# Editing a minibinder against a bacterial rubrerythrin domain

How can a binder cover oily side chains without stranding the charged groups beside them? That is the problem at this largely helical site on a bacterial rubrerythrin diiron-binding domain-containing protein. All structures and outcomes here come from structure prediction, not experiment.

Target sequence: MILTEKETTAIKDLQTQEQSCIEKYNRYGKEAKDTVLKELFQNLEKEEKEHYQSLGKVLSGNVPTCNCNDRDGKNYSPQATYSALTDNEDKKNDCFLATDCIGTEKMVSSEYNSNVFKFSEPSLRKLLADIQIEEQNHAEMLYKYKTVNGMA

Starting binder: GAEERIERLGRRHERLYEKAARLQGDVAASIAALARELRDYYDELRETYDALRPSLSKPSTRRHLELLVTSAEITFKPMIAILERRVREARQ

In silico complex, binder last:
């Protein structure tokens, strides 16, 4: 498949945003204090790397399938490390990291939505829509992490 | 310092938002959406900084602030560059 110049630029822009997600989750995986949150960030970094690679395949002329599971966010059930009564620096650190990542997921999700109609190929629109659903799952997982840990 | 870094991000974004607001058509809608998302992110960054500022004497607060600013730079710089390119191309 051959992309137009406009389509190529849109895919590269999305790749740039995925690279920013990879870097943030990598850094935050190192800065998180709670092992549960570290594992979440490591998994999310891996997922963003897969998104980056899928977009790279599109640039090479191949549209991969996204193995999206719409229930990944619903099925996420983290163990609580902190309670609502916990008031320490580790909890504050981890609350900040999770909150910031929810904001990032919202921004990236909005960019996928804004770009989907730039593409004429239905399989490519489906790929972008499926990745966008995965970003929604990521935000839900982070929100659930905050909720079970009493991080309003 | 961290305040100067935050203010620099805000000034660069504000200038681009103003340019984006003067554009018209379908291209302008896409540019405006990204600009609005960056504005919302900047506003949350400012609110968080203001909340941390009274406790800046604590080393842990200064560490959290550095994480905040570094994360904002990771998020903002490539997206601002994308927005700048889109605005430049739309004005041609």
């Amino acid at each position: 498949m051959i992309l137009t110049e406009k389509e190529t630029t849109a895919i590269k822009d999305l790749q740039t945003q995925e690279q920013s997600c990879i870097e943030k989750y990598n850094r935050y995986g190192k800065e998180a204090k709670d092992t549960v949150l570290k594992e979440l960030f490591q998994n999310l970094e891996k997922e963003e790397k897969e998104h980056y690679q899928s977009l790279g395949k599109v640039l090479s002329g191949n549209v991969p399938t996204c193995n999206c599971n719409d229930r990944d966010g619903k099925n996420y059930s983290p163990q609580a490390t902190y309670s609502a009564l916990t008031d320490n620096e580790d909890k504050k650190n981890d609350c900040f990291l999770a909150t910031d990542c929810i904001g990032t997921e919202k921004m990236v999700s909005s960019e996928y939505n804004s770009n989907v109609f730039k593409f004429s190929e239905p399989s490519l629109r489906k790929l972008l829509a499926d990745i966008q659903i995965e970003e929604q799952n990521h935000a839900e997982m982070l929100y659930k992490y905050k909720t079970v840990n009493g991080m309003a | 310092g961290a305040e100067e870094r935050i203010e620099r991000l805000g000034r660069r974004h504000e200038r681009l938002y103003e340019k984006a607001a003067r554009l018209q058509g379908d291209v302008a809608a896409s540019i405006a959406a990204l600009a609005r998302e960056l504005r919302d992110y900047y506003d949350e960054l400012r609110e968080t900084y203001d909340a941390l500022r009274p406790s800046l004497s604590k080393p842990s607060t200064r560490r959290h602030l550095e994480l905040l600013v570094t994360s904002a730079e990771i998020t903002f710089k490539p997206m601002i560059a994308i927005l700048e390119r889109r605005v430049r191309e739309a004005r041609q």

The 92-residue minibinder initially meets the target mainly through its third helix. Each variant is compared with the parent sequence, meaning the best design so far.

## p.Thr70Met

Problem: Is p.Thr70Met predicted to weaken or strengthen the binder's grip?

Solution: It strengthens the predicted grip greatly. On helix 3, Thr70 rests against target Arg27, whereas methionine also reaches target Tyr28 and Glu31. Binder Ile74 gains contact with that arginine too. The longer, flexible side chain probably covers nonpolar surface beyond threonine's reach. This variant becomes the parent sequence.

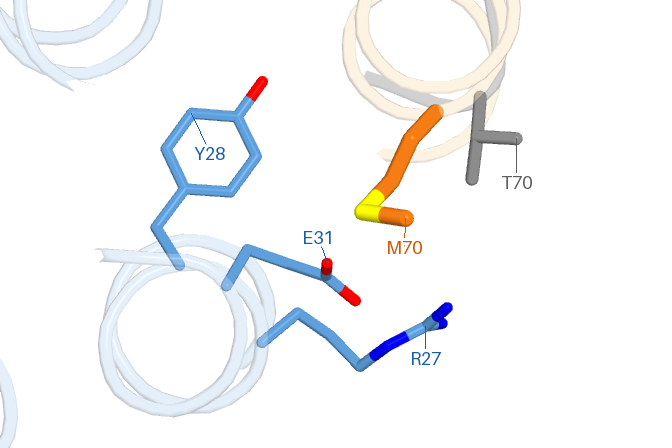
The p.Thr70Met edit beside target Arg27, Tyr28 and Glu31, with the old side chain gray, the new one orange and target residues blue. Throughout, dashed lines are the polar contacts of just the one model drawn; only those that persist from model to model count as bonds in the text.

## p.His64Phe

Problem: Is predicted binding preserved in the p.His64Phe variant?

Solution: No, it is reduced. This helix 3 position trades contact with target Lys92 for target Phe96, while binder Leu67 loses target Leu97. Pairing aromatic rings sounds attractive, but the larger ring may disturb neighbouring packing. The parent sequence stays.

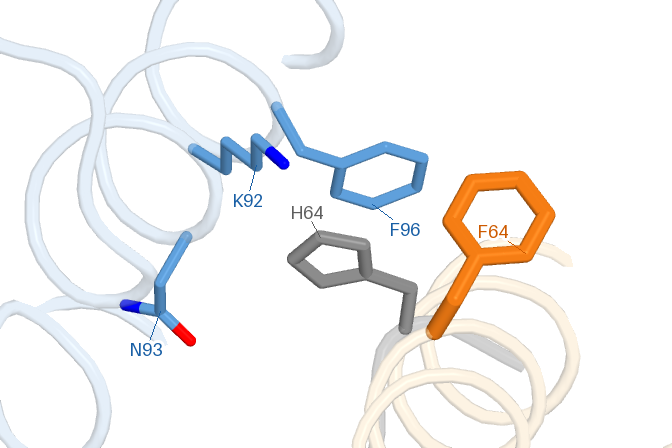
The p.His64Phe edit with target Lys92, Asn93 and Phe96.

## p.Met79Ala

Problem: Does p.Met79Ala help or hurt in the model?

Solution: Neither. Met79, on helix 3, lies against target Gln17 and Met107, which alanine only grazes. Methionine's packing apparently adds little, or a new contact between binder Glu37 and target Met107 compensates. The edit is not kept.

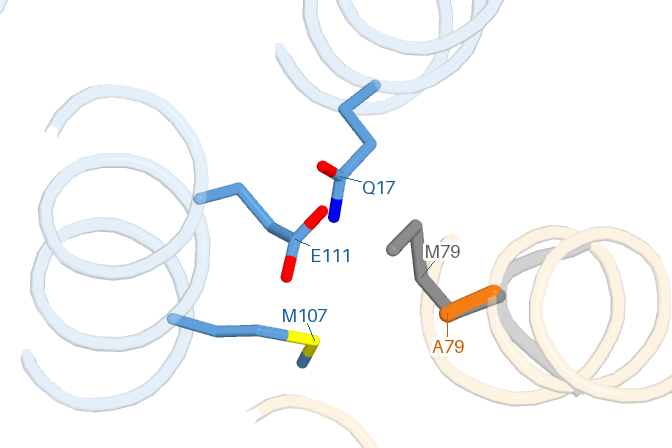
The p.Met79Ala edit with target Gln17, Met107 and Glu111.

## p.Ser71Asp

Problem: State whether p.Ser71Asp is predicted to be favourable or unfavourable for binding.

Solution: Strongly unfavourable. Ser71, on helix 3, hydrogen-bonds to target Lys24 and Asp100; with aspartate, no reliable placement of the binder emerges. A small hydroxyl can serve both partners, whereas a carboxylate probably crowds the spot and repels the target's aspartate. Serine stays.

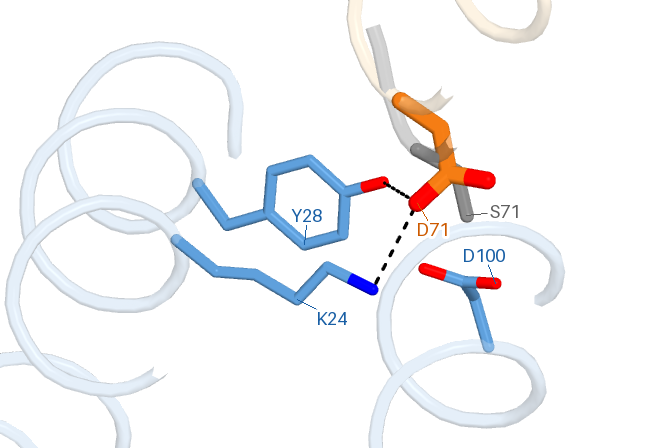
The p.Ser71Asp edit with target Lys24, Tyr28 and Asp100.

## p.Met79Ser

Problem: If we introduce p.Met79Ser, should we expect the binder to improve?

Solution: No, expect no meaningful change. Serine exchanges packing against target Gln17 and Met107 for a hydrogen bond to that glutamine. As with alanine, the position seems tolerant of a small side chain. The parent sequence stands.

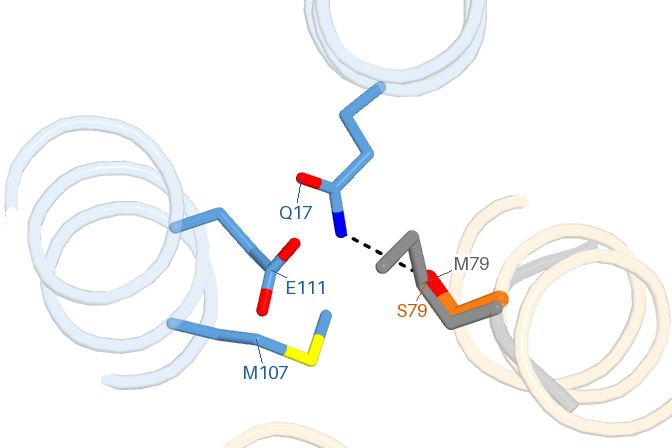
The p.Met79Ser edit with target Gln17, Met107 and Glu111.

## p.Ile74Thr

Problem: Does p.Ile74Thr weaken or strengthen the modelled grip?

Solution: It weakens it. Ile74, on helix 3, nestles against target Ser20, Glu23, Lys24 and Arg27. Threonine keeps only the backbone hydrogen bond to the serine, and binder Met70 loses target Glu31. Long charged side chains have oily stems, which isoleucine probably covers better. Isoleucine stays.

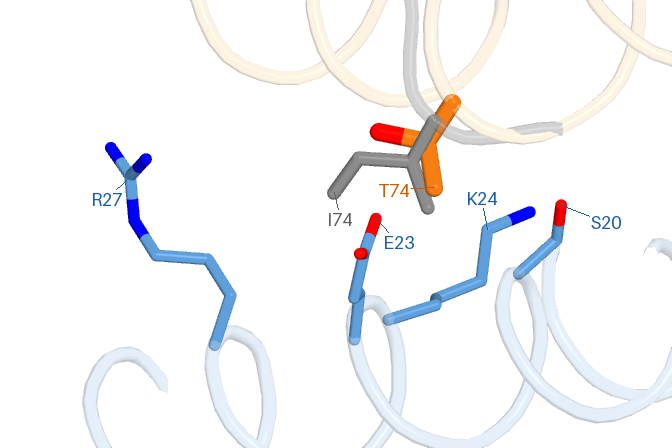
The p.Ile74Thr edit with target Ser20, Glu23, Lys24 and Arg27.

## p.Tyr41Phe and p.Pro78Asp

Problem: Is predicted binding preserved with p.Tyr41Phe and p.Pro78Asp together?

Solution: Yes, essentially preserved. On helix 2, Tyr41 hydrogen-bonds to target Lys24 and Asp100 and touches Met107; phenylalanine makes no lasting contact. On helix 3, Pro78 skims target Thr16 and Ser20, while aspartate settles against Gln17 and Ser20. The binder shifts, and its Lys77 pairs with target Glu23. Gains may offset losses, but the edits cannot be judged separately. Neither is kept.

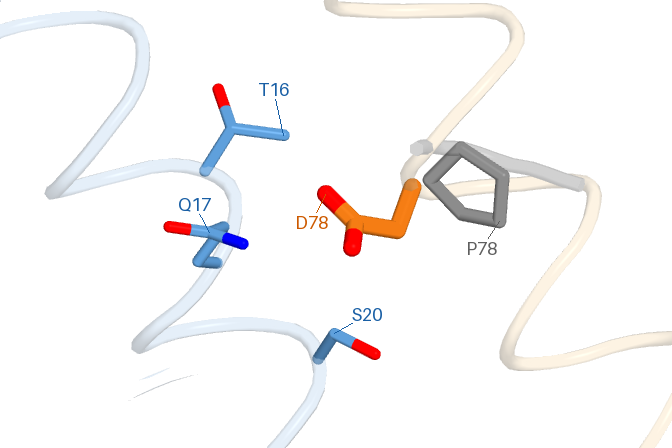
The p.Pro78Asp edit with target Thr16, Gln17 and Ser20.

## p.Thr48Leu and p.Leu67Gln

Problem: Do p.Thr48Leu and p.Leu67Gln together help or hurt predicted binding?

Solution: They hurt. On helix 2, Leu48 packs against target Phe96, which threonine hardly reaches. On helix 3, Leu67 touches target Glu31, Phe96 and Leu97; glutamine keeps the phenylalanine contact and hydrogen-bonds to target Glu31 and Asn93. Binder Met70 loses target Tyr28 and Glu31. The polar bonds may not repay the lost packing, though either edit could be responsible. Both are dropped.

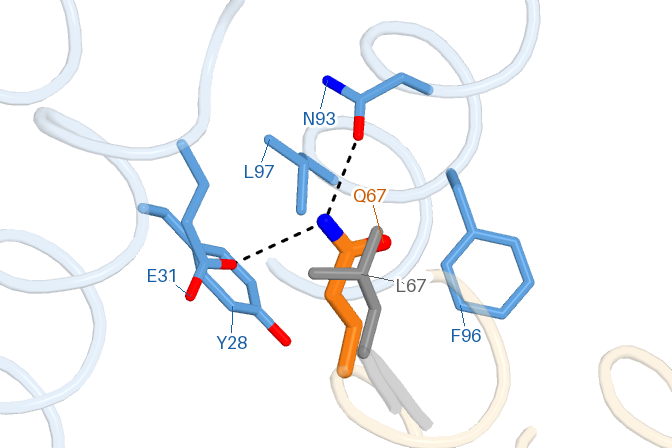
The p.Leu67Gln edit with target Tyr28, Glu31, Asn93, Phe96 and Leu97.

## p.Glu37Lys and p.Ser71Phe

Problem: State whether p.Glu37Lys with p.Ser71Phe is favourable or unfavourable in the prediction.

Solution: Strongly unfavourable. In the parent sequence, Glu37 on helix 2 touches target Ser110, and Ser71 bonds to target Lys24 and Asp100. The variant has no dependable bound arrangement. A bulky ring probably fits serine's polar niche poorly, although the charge reversal may contribute. Neither edit is kept.

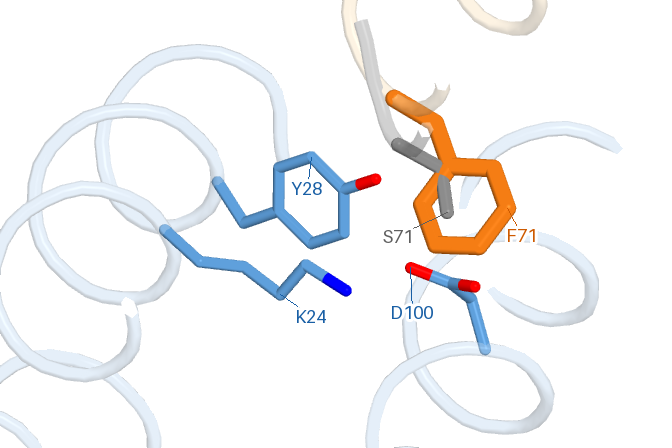
The p.Ser71Phe edit with target Lys24, Tyr28 and Asp100.

## p.Val27Asp and p.Met79Gln

Problem: If we introduce p.Val27Asp and p.Met79Gln, should we expect improvement?

Solution: Yes, improvement is expected. In a binder loop, Val27 has no stable target contact, but aspartate forms a salt bridge with target Lys6. Gln79 retains methionine's packing against target Gln17 and Met107 and adds a hydrogen bond to the former, combining reach with polarity. Binder Ile82 also gains target Gln17, and binder Arg86 no longer sits near the like-charged target Lys118. Neither edit can take sole credit, and both enter the parent sequence.

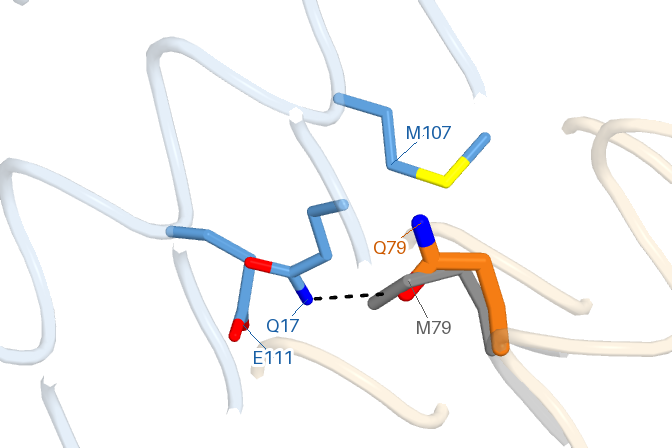
The p.Met79Gln edit with target Gln17, Met107 and Glu111.

## p.Glu44Asp

Problem: Does p.Glu44Asp weaken or strengthen the predicted grip?

Solution: Neither; it is essentially unchanged. This helix 2 position makes no persistent target contact with either acid, so shortening it plausibly matters little. The edit is not kept.

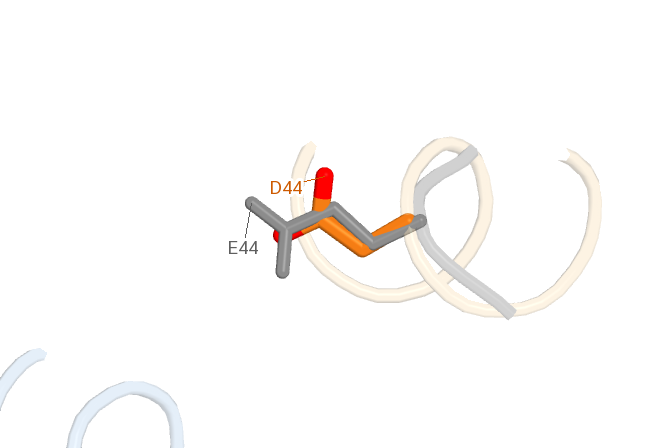
The p.Glu44Asp edit, with no target residue near enough to draw.

## p.Tyr41Trp

Problem: Is modelled binding preserved in the p.Tyr41Trp variant?

Solution: No, it is reduced. Tryptophan gives up tyrosine's hydrogen bonds to target Lys24 and Asp100 and leans on target Met107. The earlier phenylalanine variant also lacks those bonds yet holds level, albeit with a second edit, so tryptophan's bulk may be part of the cost. Tyrosine stays.

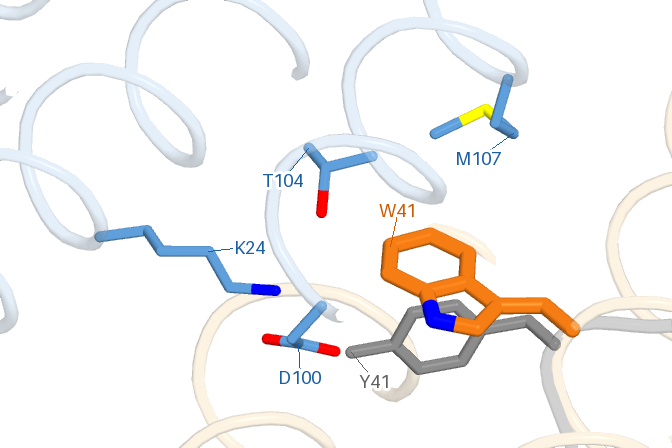
The p.Tyr41Trp edit with target Lys24, Asp100, Thr104 and Met107.

## p.His64Ile

Problem: Does p.His64Ile help or hurt in the model?

Solution: Neither. In the current parent sequence, His64 already touches target Phe96, and isoleucine does the same. Taken with the phenylalanine variant, this suggests that extra hydrophobicity here earns nothing. Histidine stays.

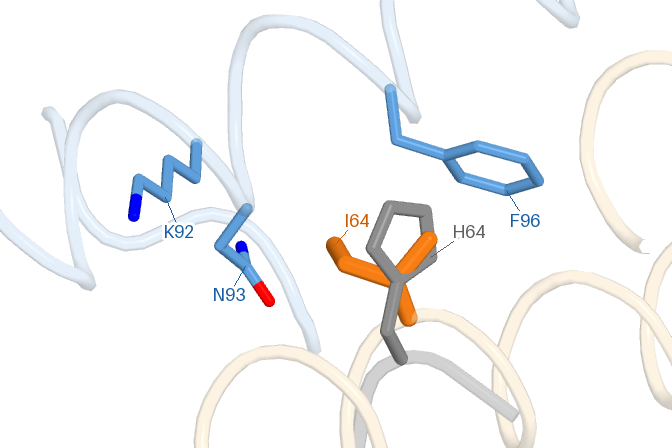
The p.His64Ile edit with target Lys92, Asn93 and Phe96.

## p.Thr75Asp

Problem: State whether p.Thr75Asp is favourable or unfavourable for predicted binding.

Solution: Neither; it looks neutral. On helix 3, threonine's hydrogen bond to target Lys24 becomes a salt bridge, but the new charge lies near target Asp100, and binder Tyr41 loses its bond to the lysine. Attraction and repulsion may cancel. The edit is not kept.

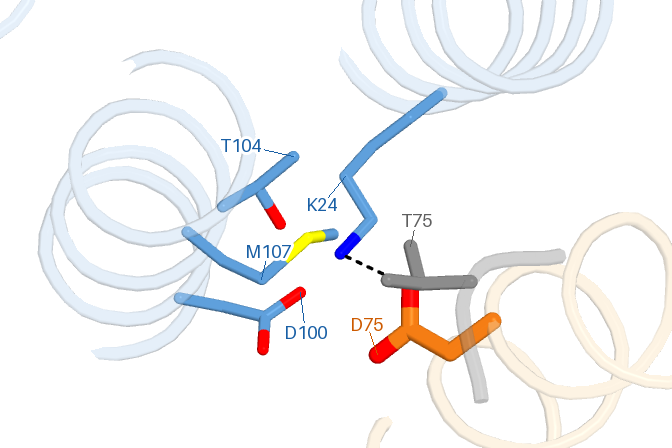
The p.Thr75Asp edit with target Lys24, Asp100, Thr104 and Met107.

## p.Gly10Ala

Problem: If we introduce p.Gly10Ala, should we expect the binder to improve?

Solution: Yes, improvement is expected. Neither residue holds a contact with the target from this helix 1 position. However, binder Tyr17 now hydrogen-bonds to target Lys24 and Asp100, while binder Asp27, Leu34 and Glu37 lose contacts with target Lys6, Glu111 and Ser110, respectively. Alanine favours helices more than glycine does and may act indirectly by steadying helix 1. The edit is kept.

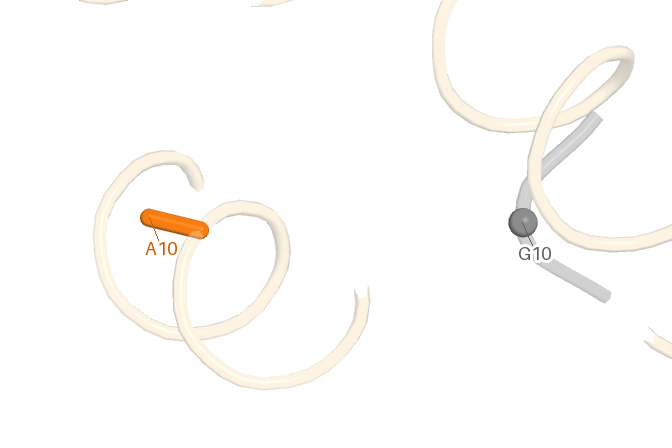
The p.Gly10Ala edit, with the old binder laid onto the new pose and no target residue near enough to draw.

## What this target wants from a binder

The best design carries p.Gly10Ala, p.Val27Asp, p.Thr70Met and p.Met79Gln. It is predicted to bind far better than the start, with a confidently modelled interface.

Final binder: GAEERIERLARRHERLYEKAARLQGDDAASIAALARELRDYYDELRETYDALRPSLSKPSTRRHLELLVMSAEITFKPQIAILERRVREARQ

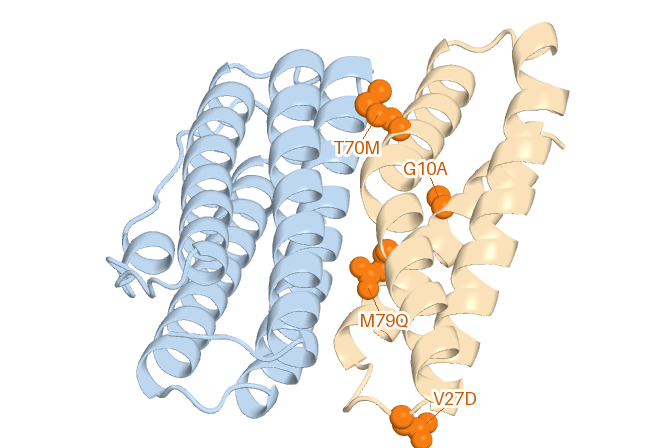
The final complex, with the target pale blue, the binder pale orange and side chains that differ from the start as orange spheres.

The predictions favour nonpolar packing around a polar centre. On helix 3, Met70 supplies reach across target Arg27, Tyr28 and Glu31, Ile74 covers the neighbouring charged stems, and His64, Leu67 and Leu68 gather around target Phe96. At the centre, target Lys24 and Asp100 take hydrogen bonds from uncharged hydroxyls: the binder's small Ser71 and its Tyr17, which engages once position 10 is alanine.

Toward the edges, binder position 79 tolerates small residues, with glutamine able both to pack and to hydrogen-bond. Binder Arg63 pairs with target Glu31, Arg85 and Arg86 with target Asp13, and Asp26 with target Lys118, though no edit tests these salt bridges.

In the binder, the predictions argue against aspartate at 71, threonine at 74, phenylalanine at 64 and tryptophan at 41. Phenylalanine at 71 and glutamine at 67 are also suspect, though each appears only alongside another edit.